A binder for this site on 50S ribosomal protein L17, from the Parcubacteria group, faces a mixed chemical problem. The helices and loops it must cover are rich in lysine, with an acidic residue and scattered hydrophobic side chains among them. Burying the hydrophobic groups also strips water from their polar neighbours, which then need new partners.

Target sequence: MKRGNIPKFGRTMDRRSAMHKALATALIEHGRIKTTEAKGKALVKFMSKLTRQAKKETISSKRELAKILGDKAIKQLATIMPKLSLKGGCVRLIRLGQRKSDAASMVFVELIENSVK

Starting antibody Fv: VH: DVQLQESGPSLVKPSQTLSLTCSVTGDSVSKNAWSWIRKFPGNRLEYMGYVAYDGGARYNPSLKSRISITRDTSKNQYYLDLNSVTTEDTATYYCANALLQYWGQGTLVTVSA VL: DIVLTQSPATLSVTPGNSVSLSCRASQSISTFLHWYQQKSHESPRLLIKFANELVSGIPSRFSGSGSGTDFTLSINSVETEDFGMYFCQQLGGLPTTFGGGTKLEIK

A model of the two together, with the target as the first chain:
Amino acid sequence: MKRGNIPKFGRTMDRRSAMHKALATALIEHGRIKTTEAKGKALVKFMSKLTRQAKKETISSKRELAKILGDKAIKQLATIMPKLSLKGGCVRLIRLGQRKSDAASMVFVELIENSVK
Amino acid sequence: DVQLQESGPSLVKPSQTLSLTCSVTGDSVSKNAWSWIRKFPGNRLEYMGYVAYDGGARYNPSLKSRISITRDTSKNQYYLDLNSVTTEDTATYYCANALLQYWGQGTLVTVSA
Amino acid sequence: DIVLTQSPATLSVTPGNSVSLSCRASQSISTFLHWYQQKSHESPRLLIKFANELVSGIPSRFSGSGSGTDFTLSINSVETEDFGMYFCQQLGGLPTTFGGGTKLEIK
């Protein structure tokens, strides 16, 4: 069955949005999470948007983040913001191979604390 | 654990550049972001700006044309340069981490002819 | 800039009594407000993060409340070591700004 031929459902979009929020919240709180490669790639894109908003450091950007994240996650993001790069990407994906139970491709997704050159 | 100490001149003449050094121990300047804050006579605090651990800096817009915050990771120090000072720049200057949890002792800088 | 107005400017209290200090923001800052204490000849000391989160090592007689534009720092049973200046700070938007302070002094 082709994924592109399935009609979009409101509930499916709500579940996807909740998944991104939960994964982003976990990443912000723990700095690194383990997940499937598909979820990890989606999380990287989602976090790139969130960190771009956070780097603006305005009331307006915090209000936009509040539409997406809970208060705890936003406070934690503000706390770790000084440890995130202003000039580059803040998130990376590390491949781990397949999980034995179902052979899913697994990854770590982690916040890049700093780059030492 | 983390300690910060300001150093520099206590007297600067009008129109000169105020230059201060913050020496950091217990943490690496290259791994965190670091701020400058000043307190004017009359107890008004002003956030001046910060340098991020990747070397980027952000400044209070009121100081943008006059301020520079830089660092030297090999010396574990970061710096404040404030150009074209006037007597209104007389204040106690503090260095602090970006979260303003760890502060230096502060150094009074008087701008006077 | 977001303006923070602290009141009263001076608060006289007998040790053992409780006090509340006010900080009001010119626009909503959610809970992005910190409280600091500064004693004479000392640097500021962070007491409360994000309106109500007590910093590790700060006595439990300190507490914070509020959100939006109206915030309160409370000190239950003031001790002699608590006298000094108290500042609020907003982290809602750049530039971060501070209130004008409240001086807590012995009555």

All structures and effects described here come from computer prediction, and none has been confirmed by experiment. Antibody residues carry the prefix H: (heavy) or L: (light) and are numbered sequentially along each chain; target residues have no prefix. Each round modifies the current lead, initially the starting Fv, and is judged against it.

Round 1 makes the changes H:Tyr53Leu and H:Arg58Glu. The tyrosine lies against Lys83, Leu84, Ser85 and Asn114. The arginine forms a salt bridge with Glu57, hydrogen-bonds to the Lys55 backbone and rests on Leu86. Predicted affinity decreases sharply. No reliable pose emerges, but replacing a salt bridge with two facing acids is a plausible cause.

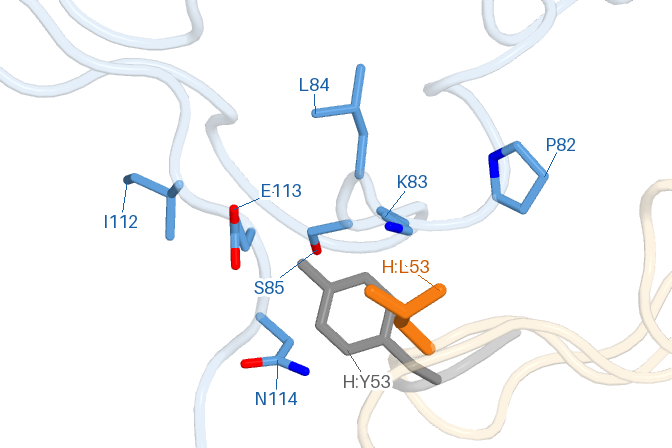
H:Tyr53Leu overlaid on the lead's pose near Lys83, Ser85 and Asn114, with the old side chain gray, the new one orange and target residues blue. The close-ups each come from a single predicted structure, whose polar contacts are dashed; the text counts only contacts that most of the models share.

Round 2 combines H:Asp54Lys with L:Ile29Leu. The aspartate hydrogen-bonds to Ser85 and the backbone of Leu86 and Lys87, while the isoleucine grazes Ile59. Predicted affinity is essentially unchanged, and the lead stays. The leucine behaves like its predecessor, and the lysine only brushes Ser85 and Asn114. The aspartate's bonds therefore seem dispensable here, perhaps because water can replace them.

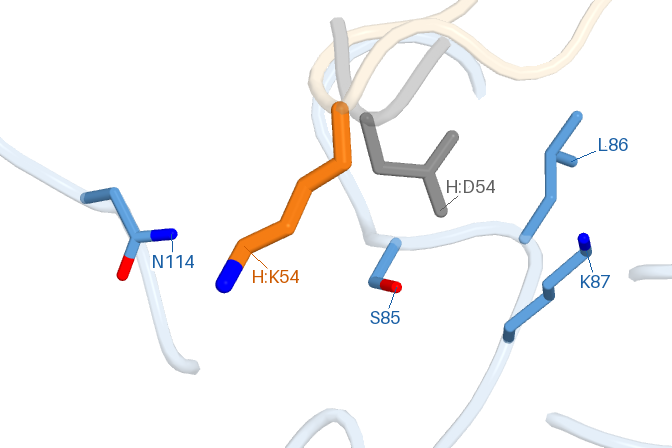
H:Asp54Lys beside Ser85, Leu86 and Lys87.

Round 3 tries H:Asn32Glu and L:Ile29Met. The asparagine lightly touches Pro82 and Lys83, and the isoleucine sits at the edge of Ile59. The modelled interaction holds level, so neither change is adopted. Both new side chains remain peripheral, and a new backbone hydrogen bond between H:Ala33 and Pro82 brings no evident benefit.

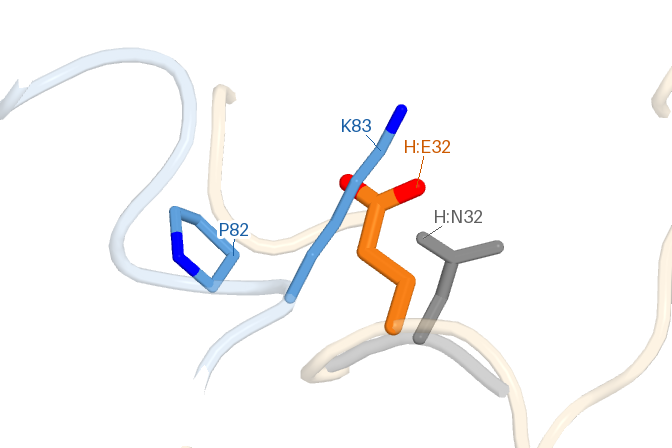
H:Asn32Glu near Pro82 and Lys83.

Round 4 introduces H:Ala52Ser and H:Leu99Asn. The alanine contacts Leu86, and the leucine covers Thr79 and Pro82. The pair is predicted to stabilize the complex, and the variant becomes the current lead. The serine keeps the Leu86 contact and adds hydrogen bonds to the backbone of Pro82 and Leu84. The asparagine makes little contact, while H:Tyr50 now meets Pro82. Satisfying exposed backbone is an attractive explanation, although either change could contribute.

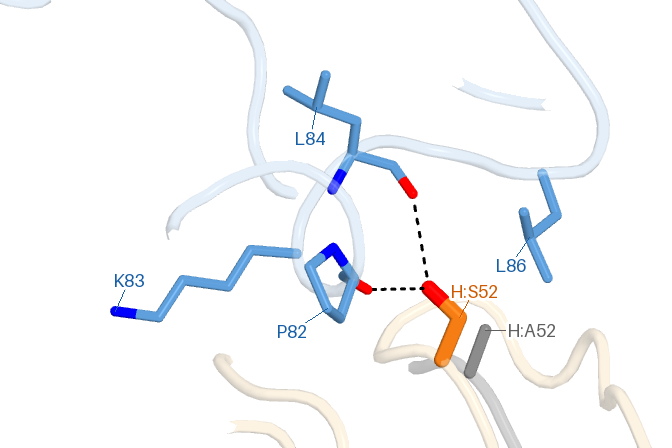
H:Ala52Ser beside Pro82, Leu84 and Leu86.

Round 5 pairs L:Glu53Trp with L:Gly92Lys. The glutamate forms a salt bridge with Lys75, and the glycine's backbone hydrogen-bonds to Ile59 and Lys62. The variant is expected to be a much weaker binder, and its position on the target is uncertain. A lost charge pair may be responsible, as may a new lysine crowded against Lys62 and Arg63.

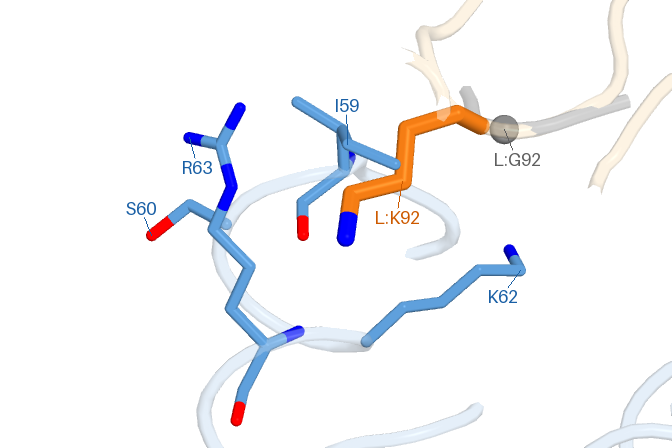
L:Gly92Lys superimposed on the lead's pose near Ile59, Lys62 and Arg63.

Round 6 tests H:Ser52Tyr and L:Ser28Gly. The heavy-chain serine bonds to the Pro82 and Leu84 backbone, and the light-chain serine's backbone bonds to Arg63. The modelled interaction gets far weaker. The tyrosine bonds to the Met81 backbone instead, H:Tyr50 loses its contacts with Pro82 and Leu86, and the glycine gives up the Arg63 bond. A rigid ring may be too bulky at H:52, though the glycine could share the blame.

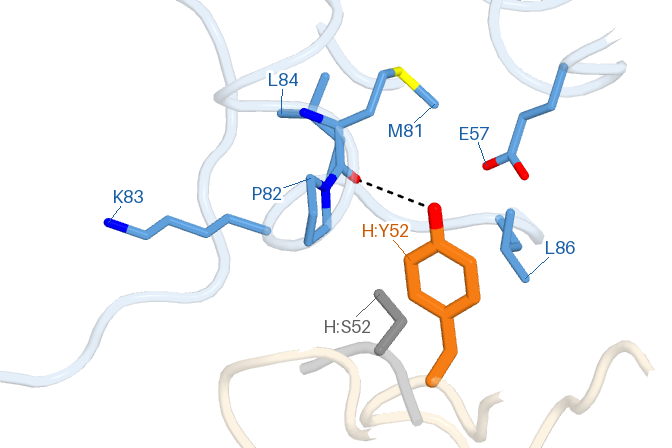
H:Ser52Tyr among Met81, Pro82, Leu84 and Leu86.

Round 7 makes H:Ser52Gln and L:Gly93Thr. The serine again starts from its bonds to Pro82 and Leu84, while the glycine only skims Glu57, Thr58 and Ile59. Predicted affinity increases, and both changes pass into the new lead. The glutamine bonds to the backbone of Pro82, Leu84 and now Leu86, and lies along Ser85. The threonine rests on Thr58 and bonds to the Ile59 backbone, while L:Phe32 gains contact with Ile59 and Ala78. Both new side chains apparently suit exposed loop backbone, but their contributions cannot be separated.

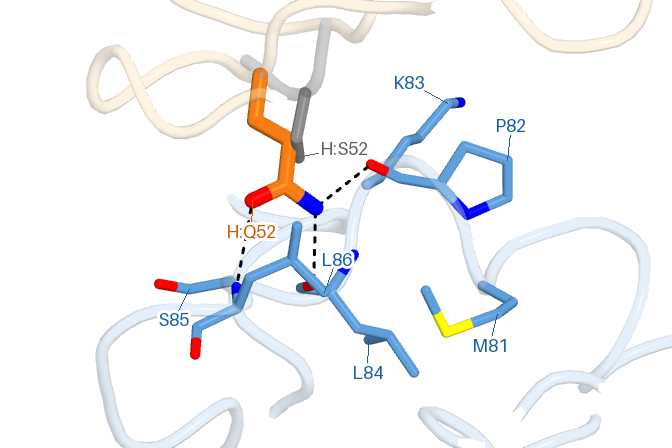
H:Ser52Gln alongside Pro82, Leu84, Ser85 and Leu86.

Round 8 brings in H:Asn99Asp and L:Ser30Arg, replacing residues that just reach Thr79 and Ile59, respectively. Predicted affinity is much lower, with no dependable pose to inspect. The old contacts are too slight to explain this. The arginine may be repelled by Lys62 and Arg63, or the aspartate may be buried without a partner.

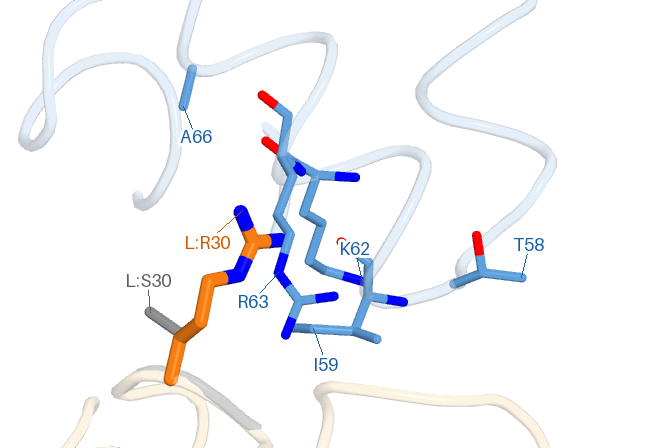
L:Ser30Arg placed on the lead's pose near Ile59, Lys62 and Arg63.

Round 9 combines H:Tyr50Lys and H:Asp54Glu. The tyrosine hydrogen-bonds to Glu57 and leans on Pro82; the aspartate bonds to Ser85 and Lys87. These changes are predicted to destabilize the complex greatly. The lysine forms a salt bridge with Glu57 but leaves Pro82, the glutamate bonds to the Leu86 backbone, and H:Gln52 loses its own bond there. Since H:54 tolerated lysine earlier, loss of the aromatic ring is the likelier cause.

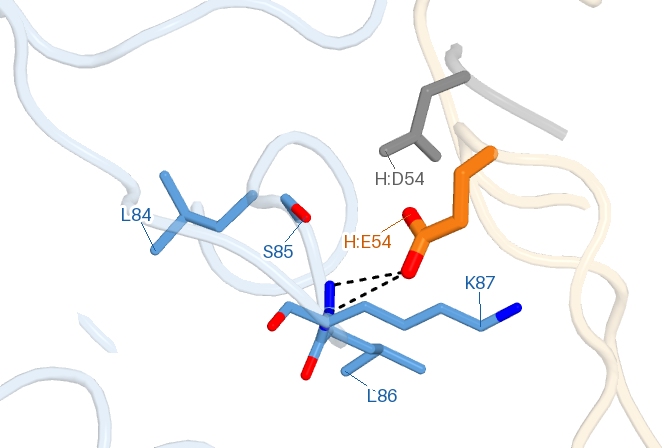
H:Asp54Glu next to Ser85, Leu86 and Lys87.

Round 10 tries H:Asn32Ser with L:Ile29Met, at positions in faint contact with Lys83 and Ile59, respectively. Predicted affinity scarcely moves, and the lead is retained. The serine stays marginal, while the methionine settles more fully against Ile59. An added contact evidently need not improve the prediction.

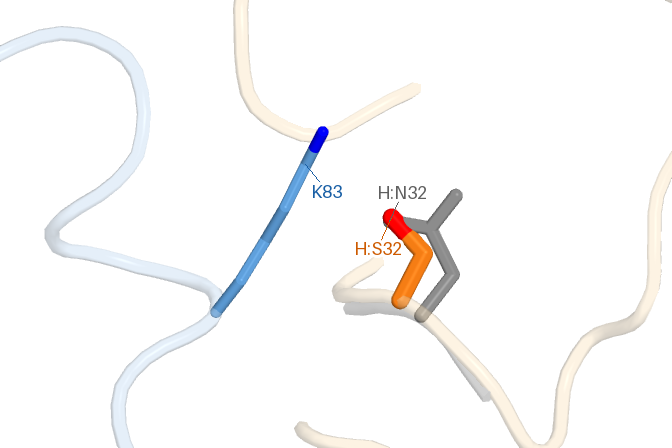
H:Asn32Ser near Lys83.

Round 11 introduces L:Thr31Tyr and L:Phe32Asp. The threonine grazes Lys75, whereas the phenylalanine fits among Ile59, Lys62, Ile74 and Ala78. The modelled interaction gets much weaker, and no arrangement is predicted with confidence. A small carboxylate is probably a poor substitute in this largely hydrophobic patch, even with Lys62 nearby; the added tyrosine may also interfere.

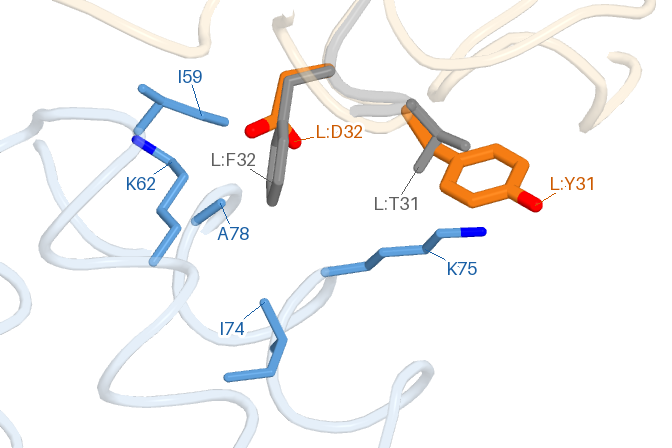
L:Phe32Asp and L:Thr31Tyr overlaid on the lead's pose near Ile59, Lys62, Ile74, Lys75 and Ala78.

Round 12 pairs H:Asp54Asn with L:Phe50Val. The aspartate bonds to Ser85 and Lys87, and the phenylalanine lies across Lys75 and Ala78. A far weaker binder is expected, and the pose is unresolved. Given the earlier tolerance at H:54, suspicion falls on the valine, which may be too short to cover the helix.

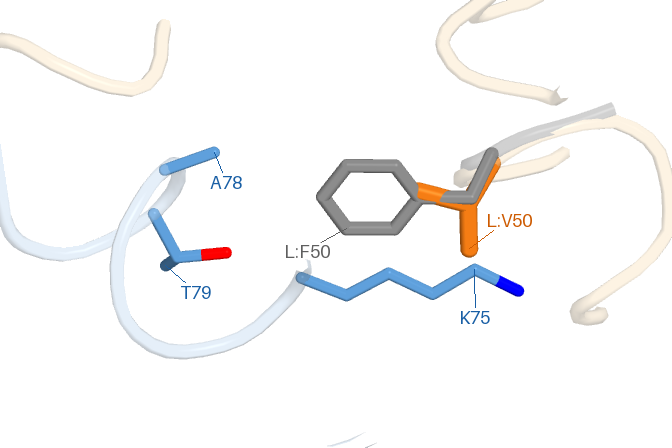
L:Phe50Val superimposed on the lead's pose beside Lys75, Ala78 and Thr79.

Round 13 tests H:Tyr53Ile and H:Gly56Tyr. The original tyrosine rests on Ser85, and the glycine hardly reaches Lys87. Predicted affinity decreases. The new tyrosine lies against Lys87 and hydrogen-bonds to it, but the isoleucine makes only glancing contacts. H:Gln52 loses Ser85 and H:Asp54 loses its Lys87 bond, suggesting that the new interaction comes at its neighbours' expense.

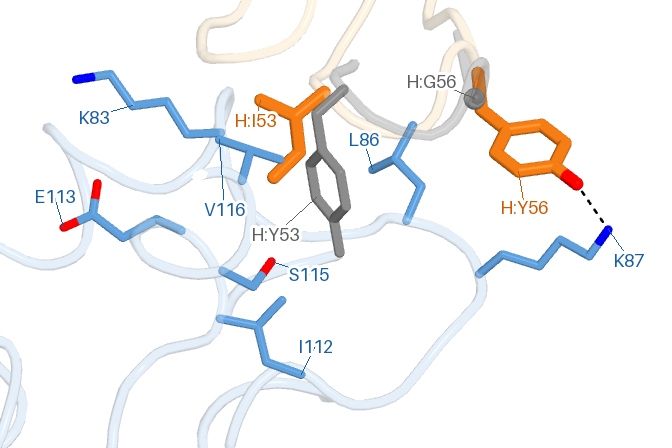
H:Tyr53Ile and H:Gly56Tyr near Lys83, Lys87 and Glu113.

Round 14 makes H:Gln52Ala and H:Asn99Leu, restoring two starting residues. The glutamine bonds to the backbone of Pro82, Leu84 and Leu86, while the asparagine brushes Thr79. The reversal is predicted to destabilize the complex substantially. The alanine keeps only a contact with Leu86, and the leucine lies against Thr79. This supports a role for the backbone bonds at H:52, although H:99 has again changed alongside it.

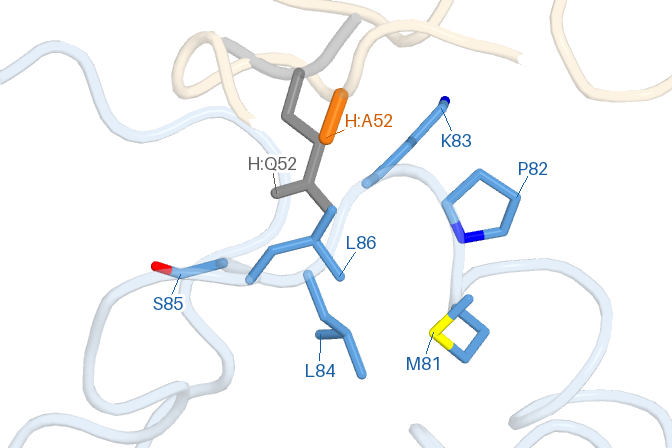
H:Gln52Ala beside Pro82, Leu84 and Leu86.

Round 15 combines H:Tyr53Phe and L:Phe32Met. The tyrosine contacts Ser85, and the light-chain phenylalanine spans Ile59, Lys62, Ile74 and Ala78. Predicted affinity is lower. The new phenylalanine keeps Ser85 and adds Glu113 and Asn114, but the methionine retains only Ala78. Hydrogen bonds from L:Leu91, L:Gly92 and H:Tyr50 also disappear. Hydrophobicity alone seems insufficient at L:32, where a broad ring may steady the surrounding contacts.

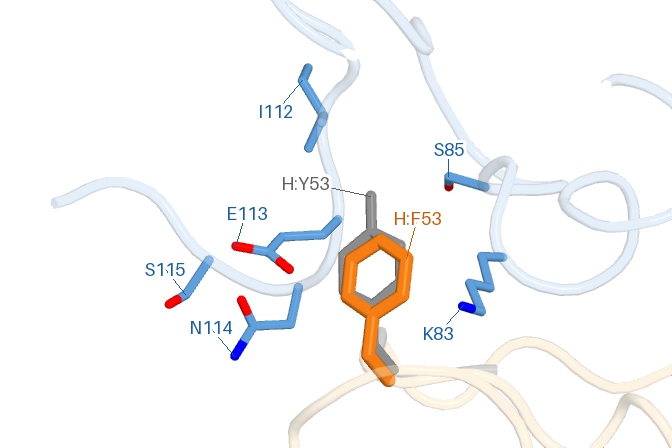
H:Tyr53Phe near Ser85, Glu113 and Asn114.

Round 16 tries H:Arg58Ile and L:Thr93Trp. The arginine engages Lys55, Glu57 and Leu86, and the threonine engages Thr58 and the Ile59 backbone. The modelled interaction gets far weaker, leaving no trustworthy pose. Isoleucine cannot pair with Glu57, and tryptophan may overfill the threonine's space, so either could be responsible.

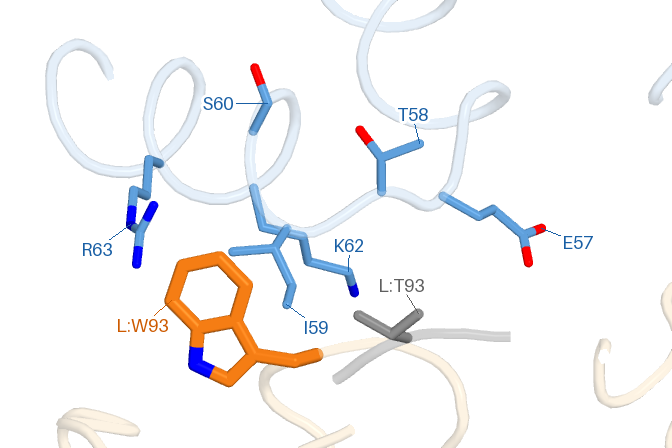
L:Thr93Trp near Glu57, Thr58 and Ile59.

Round 17 introduces L:Ser30Thr and L:Phe50Tyr. The serine skims Ile59, and the phenylalanine covers Lys75 and Ala78. Predicted affinity decreases steeply. The threonine remains peripheral, while the tyrosine gains hydrogen bonds to Thr79 and the Lys75 backbone but leaves Ala78, and L:Phe32 loses Ile74. The hydroxyl may disturb hydrophobic packing, though the contacts do not fully explain so large a loss.

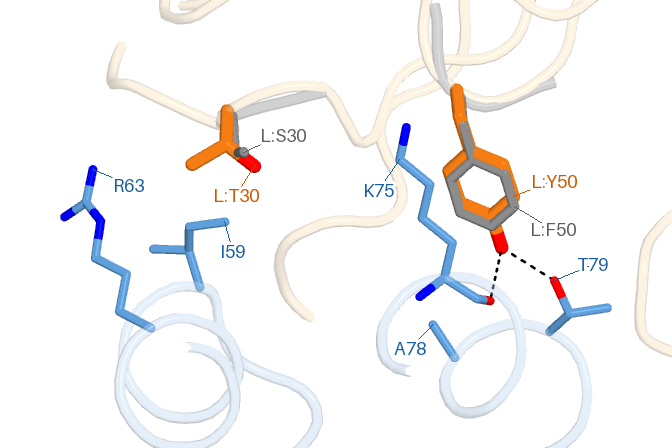
L:Phe50Tyr and L:Ser30Thr near Ile59, Arg63, Lys75, Ala78 and Thr79.

The best design is thus the round 7 lead, which differs from the start by H:Ala52Gln, H:Leu99Asn and L:Gly93Thr. Its interface is confidently modelled, and its predicted affinity is much higher than that of the starting Fv.

Final sequence: VH: DVQLQESGPSLVKPSQTLSLTCSVTGDSVSKNAWSWIRKFPGNRLEYMGYVQYDGGARYNPSLKSRISITRDTSKNQYYLDLNSVTTEDTATYYCANANLQYWGQGTLVTVSA VL: DIVLTQSPATLSVTPGNSVSLSCRASQSISTFLHWYQQKSHESPRLLIKFANELVSGIPSRFSGSGSGTDFTLSINSVETEDFGMYFCQQLGTLPTTFGGGTKLEIK

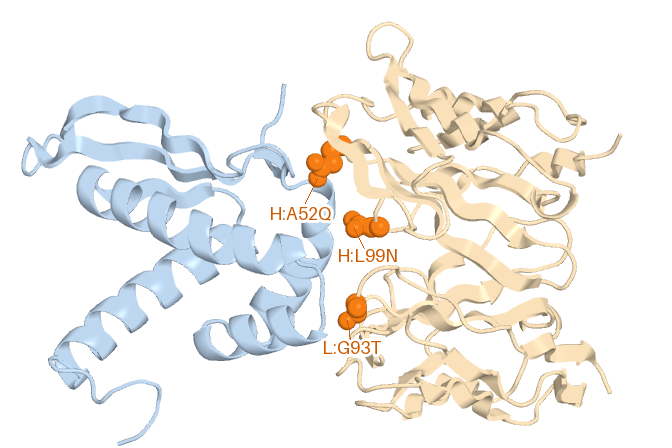
The whole final complex, with the target pale blue, the binder pale orange and side chains that differ from the start as orange spheres.

For this target, the predictions favor polar side chains that reach exposed backbone: a slender glutamine at H:52 for Pro82, Leu84 and Leu86, and a compact threonine at L:93 for Ile59. They favor phenylalanines at L:32 and L:50 over the hydrophobic patch around Ile74 and Ala78, and tyrosine at H:50 between Glu57 and Pro82. Complementary charges appear worth keeping, with H:Arg58 facing Glu57 and L:Glu53 facing Lys75. Asparagine at H:99 accompanies the gains without a clear role, while H:32 and L:29 tolerate the substitutions tried.

Because changes came in pairs, these assignments remain inferences. The predictions argue against bulky rings at H:52 or L:93, positive charges beside Lys62 and Arg63, and trading well-seated aromatic packing for an extra polar bond.